The target is archaeal translation initiation factor 1A.

Target sequence: MSRKRRGGGGRRPRQGFNPDEPLRVRTPRRNDGEMFGIIIQMLGFDRVRVRCEDQNIRIGRIPGRMKKRVWMRVGDTVLITPWDFQTDEKCDVVYRYRGNEIDWLEKKGILKVF

Starting nanobody (VHH), numbered sequentially along the chain: QWQLVESGGGLVQAGGSLRLSCTASGFTSSRPLNGWYRQTAGNEREWVAFIDSGGSTTYADSVKGRFTISRDNAKNTVYLQMNSLKPEDTAVYYCATFPIKRSGSAAYWGQGTPVTVSS

Co-folded model of the target and the binder:
Amino acid sequence: MSRKRRGGGGRRPRQGFNPDEPLRVRTPRRNDGEMFGIIIQMLGFDRVRVRCEDQNIRIGRIPGRMKKRVWMRVGDTVLITPWDFQTDEKCDVVYRYRGNEIDWLEKKGILKVF
Amino acid sequence: QWQLVESGGGLVQAGGSLRLSCTASGFTSSRPLNGWYRQTAGNEREWVAFIDSGGSTTYADSVKGRFTISRDNAKNTVYLQMNSLKPEDTAVYYCATFPIKRSGSAAYWGQGTPVTVSS
Repeated sequence: MSRKRRGGGGRRPRQGFNPDEPLRVRTPRRNDGEMFGIIIQMLGFDRVRVRCEDQNIRIGRIPGRMKKRVWMRVGDTVLITPWDFQTDEKCDVVYRYRGNEIDWLEKKGILKVF
Repeated sequence: QWQLVESGGGLVQAGGSLRLSCTASGFTSSRPLNGWYRQTAGNEREWVAFIDSGGSTTYADSVKGRFTISRDNAKNTVYLQMNSLKPEDTAVYYCATFPIKRSGSAAYWGQGTPVTVSS
């Protein structure tokens, strides 16, 4: 829904902004079936092969909103959501993690080797 | 300092076998996840096999039943046993390591070992 907030100039200055505030990292919404994956092959046509946290290897779709902003390559860690059918075989790619986010996830124990 | 070195490639007749090895050198505190890939001229690298940290294996459909990936952690070596080889298996074979590390999630690659399967 909704979109962006209106407004030129944006929000008021952040009250209590602390430059030491911790990095905020997207984590899996487990109730929605989200899980980690590693891209193991680029397939072209907005498709990737992903080794997923549940040990399935899925063909992942890169949604149109990500195609312009996110450059994916073999070895990248991603967040995926399996499809409603072919659930063990197909997924959508939801997010691509950056190195500092991966470091944070590992430090917190949220991301482990799979 | 960390590098992967593939070996065991060569020329073999269709129906034959080869065993590829990939040895990691250098020191690391992590257990890498490992895969084998292959590449023909003008194409992207194609995934062939994967072995996870617990030893579970997965294969591309084109090689199931003919290829076996294995790992010897004491030797830091990953193997690909290739049986019943076909001319379509002709490629440069690369091993890959997928460490989960503090920065960068990109795969590490070896230099490749060529395999030619003649009819």

All structures and effects described here come from computation, not from experiment.

## Variant 1: Asp52→His/Arg102→Lys

The starting design is the first reference, the best design so far, on which a variant is built and judged. Its Asp52, in CDR2, forms a salt bridge with target Arg51 and lies against target Phe114, while Arg102, in CDR3, grazes target Gly99. With both swapped, predicted affinity falls. No reliable pose emerges; loss of the salt bridge is a plausible cause, but the swaps are not separated.

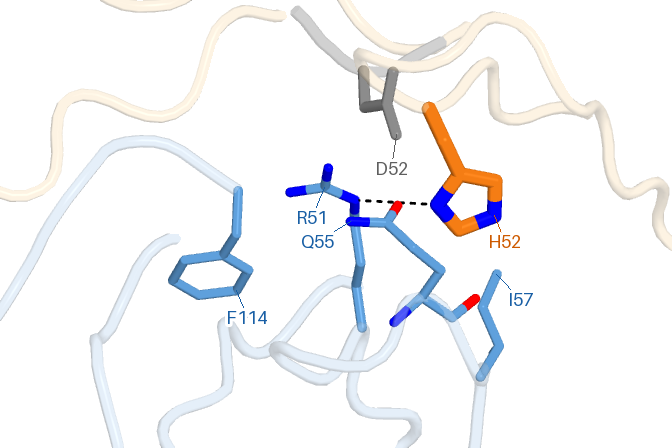
Asp52→His, with the old side chain gray, the new one orange, and target Arg51, Gln55, Ile57 and Phe114 blue. Here and below, any dashes link polar atoms that lie close in one sampled model; the text goes by what most predictions agree on, which may be fewer bonds.

## Variant 2: Ser56→Thr

Ser56, in CDR2, only brushes target Gln55. Threonine leaves predicted affinity about the same, and the reference stands. The contact remains marginal, so the added methyl group seems to find little to do.

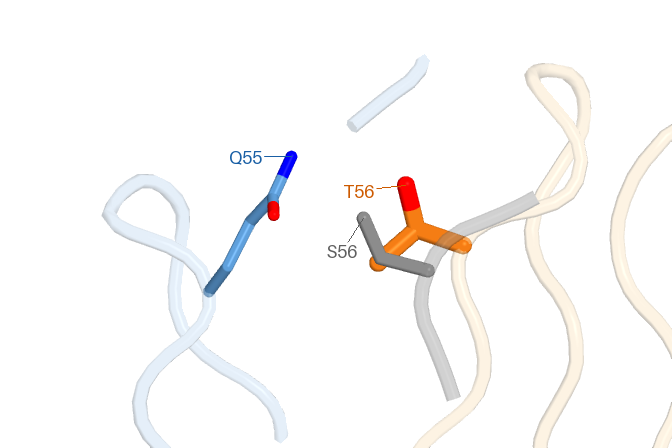
Ser56→Thr beside target Gln55.

## Variant 3: Asp52→Asn

This swap neutralizes the binder residue facing target Arg51 and Phe114 while nearly preserving its shape. Predicted affinity falls. The pose is uncertain, but an amide cannot form a salt bridge, which suggests that the charge itself matters.

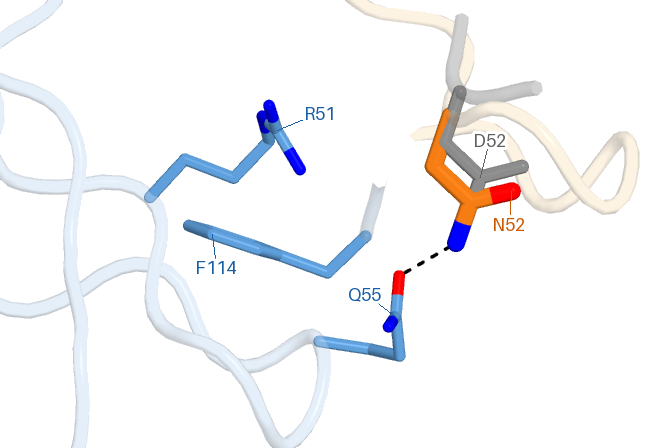
Asp52→Asn with target Arg51, Gln55 and Phe114.

## Variant 4: Asp52→Glu/Phe98→Val

The acid paired with target Arg51 grows by one carbon, and Phe98, which rests on target Val74 and Gly75 from CDR3, loses its ring. The result is a fall in predicted affinity, with no dependable pose. Glutamate may misplace the charge, valine may leave a hydrophobic gap, or both.

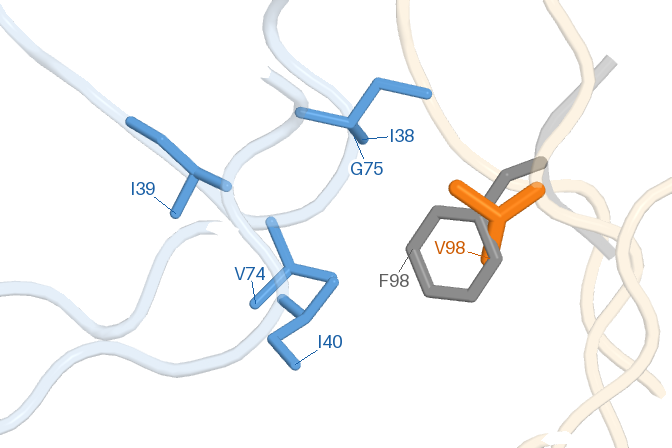
Phe98→Val with target Ile38, Ile39, Ile40, Val74 and Gly75.

## Variant 5: Phe98→Tyr

Here the binder's ring over target Val74 and Gly75 gains a hydroxyl. Predicted affinity falls, and the complex cannot be modelled with confidence. A polar group may be costly to bury against this largely nonpolar patch.

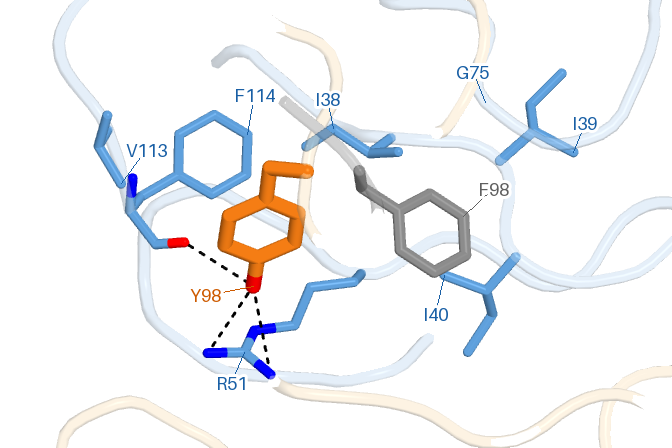
Phe98→Tyr amid target Ile38, Ile39, Ile40, Arg51, Gly75, Val113 and Phe114.

## Variant 6: Ser103→Gly

Ser103, in CDR3, makes only glancing contact with target Gly99. Without its side chain, predicted affinity rises, and this variant becomes the reference. The Gly103 backbone hydrogen-bonds to target Asp103, in a helix. Glycine's conformational freedom probably lets the loop turn to make that bond.

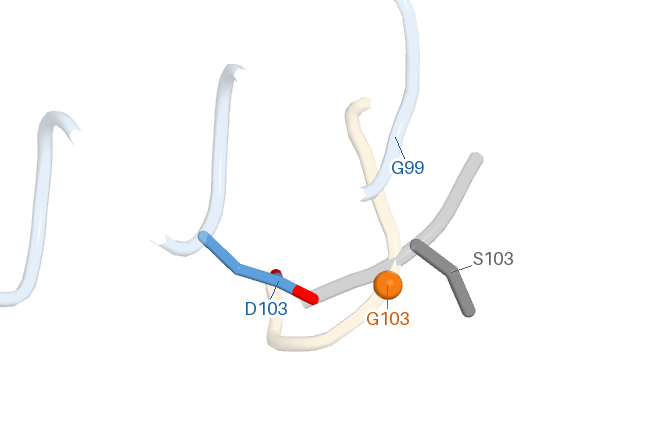
Ser103→Gly near target Gly99 and Asp103.

## Variant 7: Ala106→Ser

Further along CDR3, Ala106 lightly touches target Gly75. Predicted affinity rises with serine, which joins Gly103 in the reference. Ser106 touches the same residue just as lightly, so its contacts do not explain the gain.

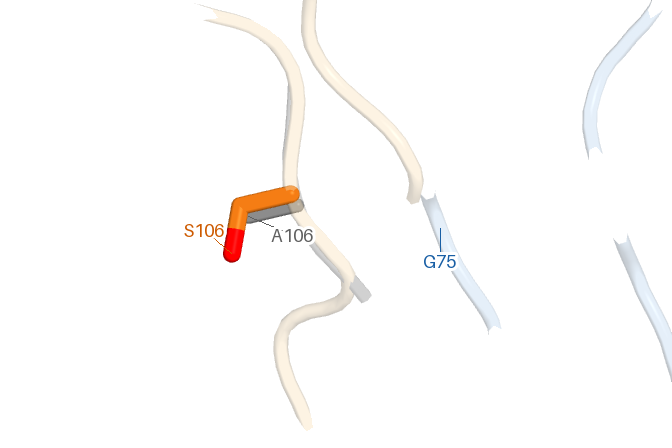
Ala106→Ser beside target Gly75.

## Variant 8: Ile100→Trp/Gly104→Ala

Two CDR3 residues grow: Ile100, which in this reference sits against target Glu106 and Leu111, and Gly104, which skims target Gly99, Ile102 and Asp103. Predicted affinity falls.

Trp100 reaches target Ile38, Leu111, Val113 and Phe114, and binder Arg102 meets target Asp103. However, binder Ser105 trades its hydrogen bonds to target Gly75 and Thr77 for a backbone bond to target Asp76. Bulk from either swap may shift the loop at a cost the new packing does not repay.

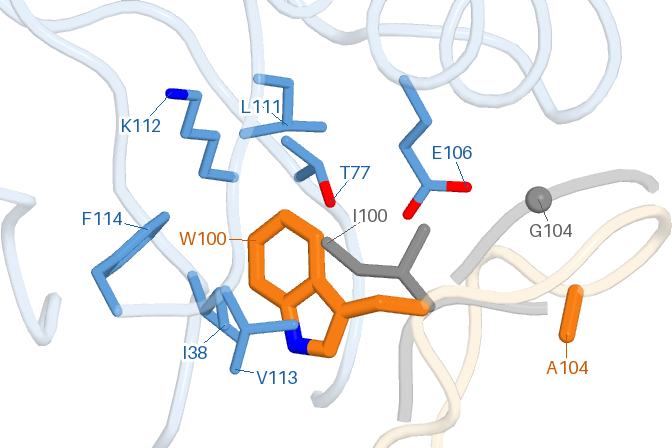
Ile100→Trp/Gly104→Ala with target Ile38, Thr77, Glu106 and Leu111 through Phe114.

## Variant 9: Arg31→Met/Ser56→His

Arg31, in CDR1, grazes target Val113, and binder Ser56 has no consistent partner in this reference. Predicted affinity is essentially unchanged, so neither swap is kept. Met31 makes no stable contact, while His56 leans on target Gln55. Both positions look peripheral, although opposing effects could cancel.

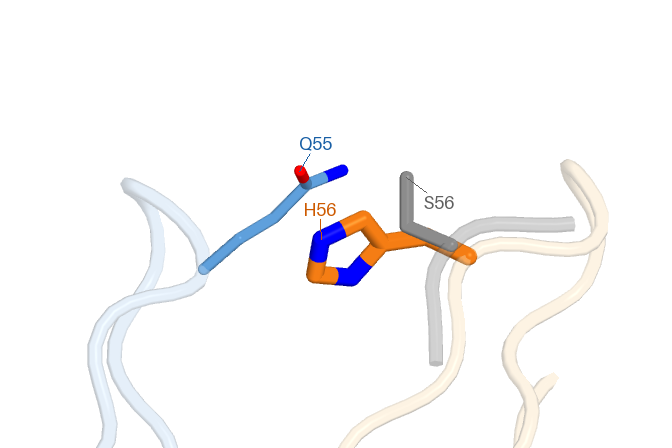
Ser56→His beside target Gln55.

## Variant 10: Phe98→Tyr

The tyrosine swap is now made in the reference carrying Gly103 and Ser106, where Phe98 contacts target Ile38, Val74 and Gly75. Predicted affinity falls sharply. There is again no trustworthy pose, but losses in both backgrounds suggest that the site lacks room or a polar partner for the hydroxyl.

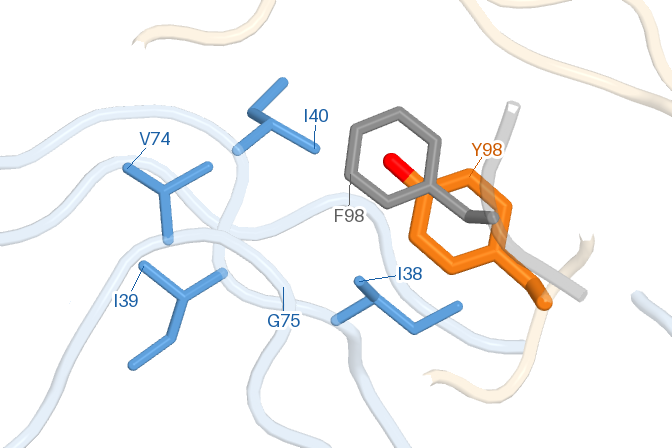
Phe98→Tyr with target Ile38, Ile39, Ile40, Val74 and Gly75.

## Variant 11: Asp52→Leu

A hydrophobic side chain of similar size replaces the binder's salt-bridge partner for target Arg51. A steep fall in predicted affinity follows.

Leu52 lies against target Arg51 and Gln55, and binder Phe50 gains contact with that arginine as binder Leu33 loses it. In CDR3, Gly103 and Ser105 lose their hydrogen bonds to target Asp103 and Gly75, respectively. Packing apparently cannot replace the charge pair, which may also position the wider interface.

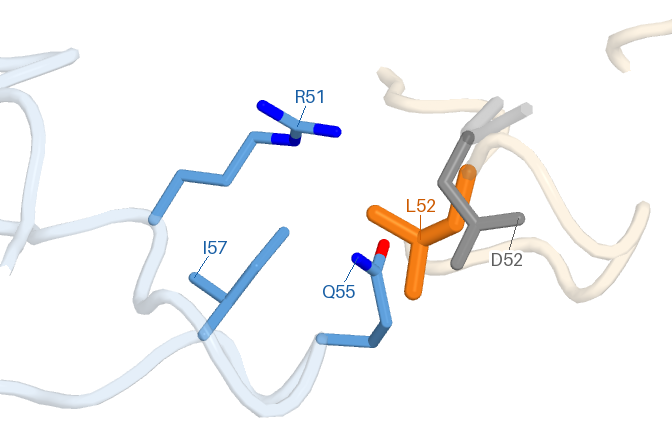
Asp52→Leu with target Arg51, Gln55 and Ile57, the old binder laid onto the new pose.

## Variant 12: Ala107→Gln

Ala107, in CDR3, sets its methyl group against target Val74. With glutamine, predicted affinity falls a long way. The modelling settles on no clear pose; a long polar side chain probably fits poorly at this close, nonpolar contact.

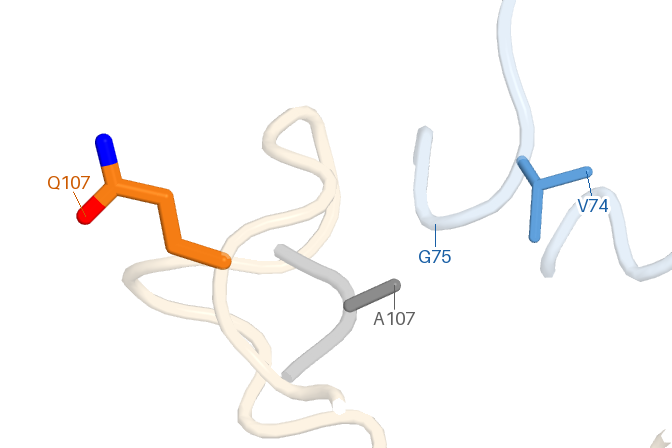
Ala107→Gln with target Val74 and Gly75, the variant laid onto the earlier design's pose.

## Variant 13: Ala107→Met

The same alanine facing target Val74 becomes a long but nonpolar residue. Again predicted affinity falls sharply. Met107 keeps that contact, but binder Gly103 loses its hydrogen bond to target Asp103, and binder Ser105 loses those to the backbone of target Gly75 and Thr77. Length seems to be the problem, perhaps by levering CDR3 away.

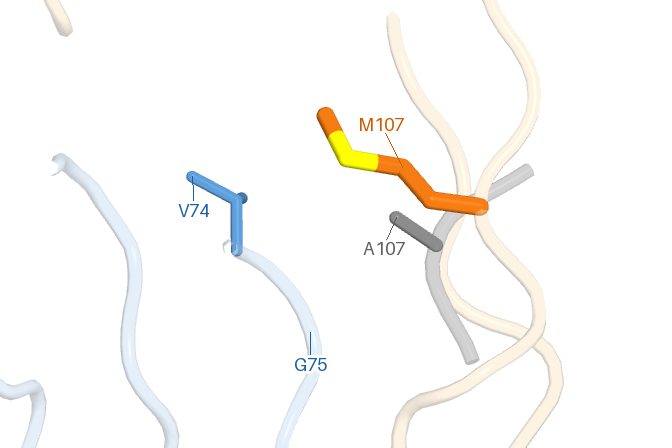
Ala107→Met with target Val74 and Gly75.

## Variant 14: Pro99→Val/Ala107→Val

Valine replaces two CDR3 residues: Pro99, which has no steady hold on the target, and Ala107, which meets target Val74. Predicted affinity rises, and both swaps enter the reference.

Val107 covers target Val74 and Gly75, while Val99 still has no regular partner. Binder Trp47 gains a backbone hydrogen bond with target Gln41 and binder Phe50 meets target Arg51, though binder Thr58 leaves target Ile57. A compact branch at 107 may fill space that longer chains overrun, or removing proline may relax the loop; neither swap can be credited alone.

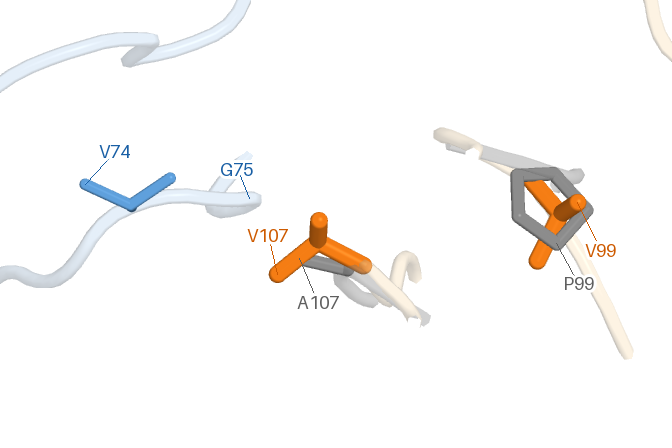
Pro99→Val/Ala107→Val with target Val74 and Gly75.

## Variant 15: Phe50→Ile

Phe50, in CDR2, spans target Ile40, Arg51 and Ile57. Predicted affinity holds roughly level with isoleucine, and the reference keeps phenylalanine. Ile50 retains only target Ile40, binder Thr58 regains target Ile57, and binder Trp47 exchanges its hydrogen bond with target Gln41 for packing. The neighbors may compensate for the smaller side chain.

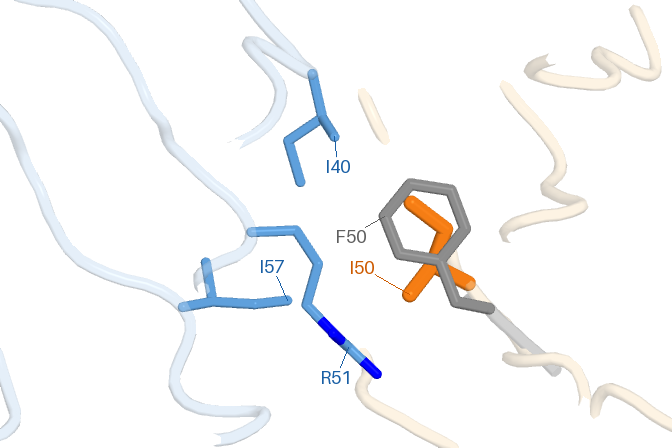
Phe50→Ile with target Ile40, Arg51 and Ile57.

## Variant 16: Phe98→Ile/Ile100→Asn

In the reference, Phe98 covers target Ile38, Ile40, Val74 and Gly75, and Ile100 rests on target Glu106, Leu111 and Val113. When both are swapped, predicted affinity falls steeply.

Ile98 keeps only target Ile38 and Gly75, while Asn100 contacts target Ile102 and hydrogen-bonds to target Glu106. Binder Trp47, Phe50 and Val107 also lose interactions. The new bond probably cannot offset the lost hydrophobic packing, though each swap's share is unknown.

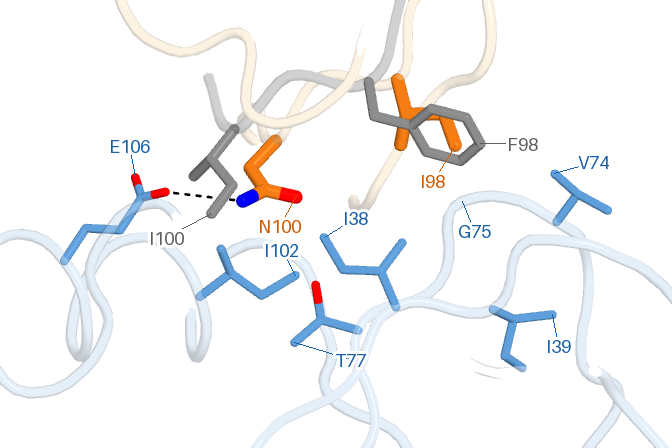
Phe98→Ile/Ile100→Asn with target Ile38, Ile39, Val74, Gly75, Thr77, Ile102 and Glu106.

## Variant 17: Leu33→Gln/Gly104→Gln

Leu33, in CDR1, lies against target Arg51, and binder Gly104 skims target Gly99, Ile102 and Asp103. Glutamine at both positions brings a large fall in predicted affinity.

Gln33 contacts target Val113 instead, and Gln104 only brushes the helix. Binder Trp47 loses its hydrogen bond with target Gln41, although binder Thr58 and Ser105 pick up target Ile57 and Asp76, respectively. Lost nonpolar support for the arginine or crowding near the helix could be responsible.

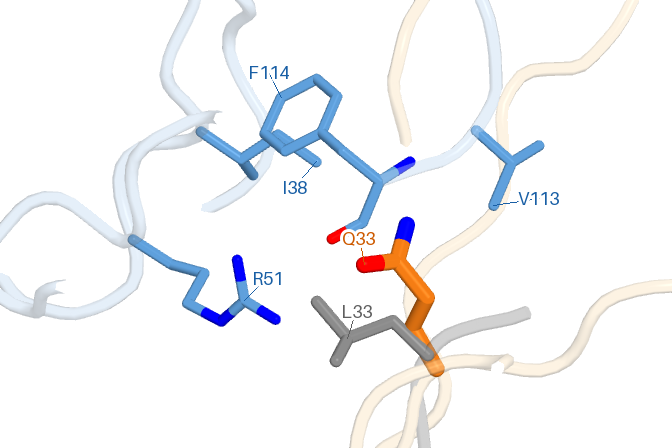
Leu33→Gln with target Ile38, Arg51, Val113 and Phe114.

## What the predictions favor

The best design is variant 14, carrying Pro99→Val/Ser103→Gly/Ala106→Ser/Ala107→Val, with predicted affinity far above that of the start.

Final sequence: QWQLVESGGGLVQAGGSLRLSCTASGFTSSRPLNGWYRQTAGNEREWVAFIDSGGSTTYADSVKGRFTISRDNAKNTVYLQMNSLKPEDTAVYYCATFVIKRGGSSVYWGQGTPVTVSS

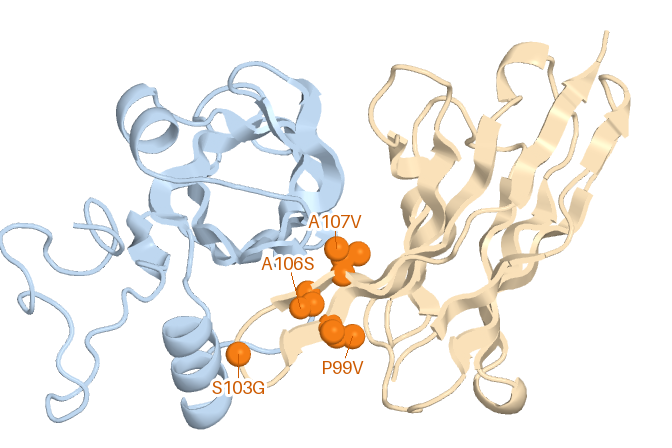
The final complex, with the target pale blue, the binder pale orange and side chains that differ from the start as orange spheres.

The predictions favor a hydrophobic center with a charge pair beside it. Phenylalanine at binder position 98 covers target Ile38, Ile40, Val74 and Gly75. Aspartate at 52 pairs with target Arg51, flanked by binder Leu33 and Phe50, where isoleucine does about as well as the ring. Framework Tyr37 and Trp47 add packing and hydrogen bonds along the target strand at Ile40 and Gln41, though neither is varied.

In CDR3, the models prefer a close fit: glycine at 103 for a backbone bond to the target helix, Ser105 bonded to target Gly75 and Thr77, and a compact nonpolar residue at 107. Serine at 106 helps for no evident reason. Support for Leu33, Val99, Ile100, Gly104 and Val107 comes only from paired swaps, while binder positions 31 and 56 appear tolerant.

The predictions disfavor neutralizing binder Asp52, adding a hydroxyl to Phe98 and placing a long side chain at 107. New packing also deserves caution when it comes at the expense of the CDR3 hydrogen bonds.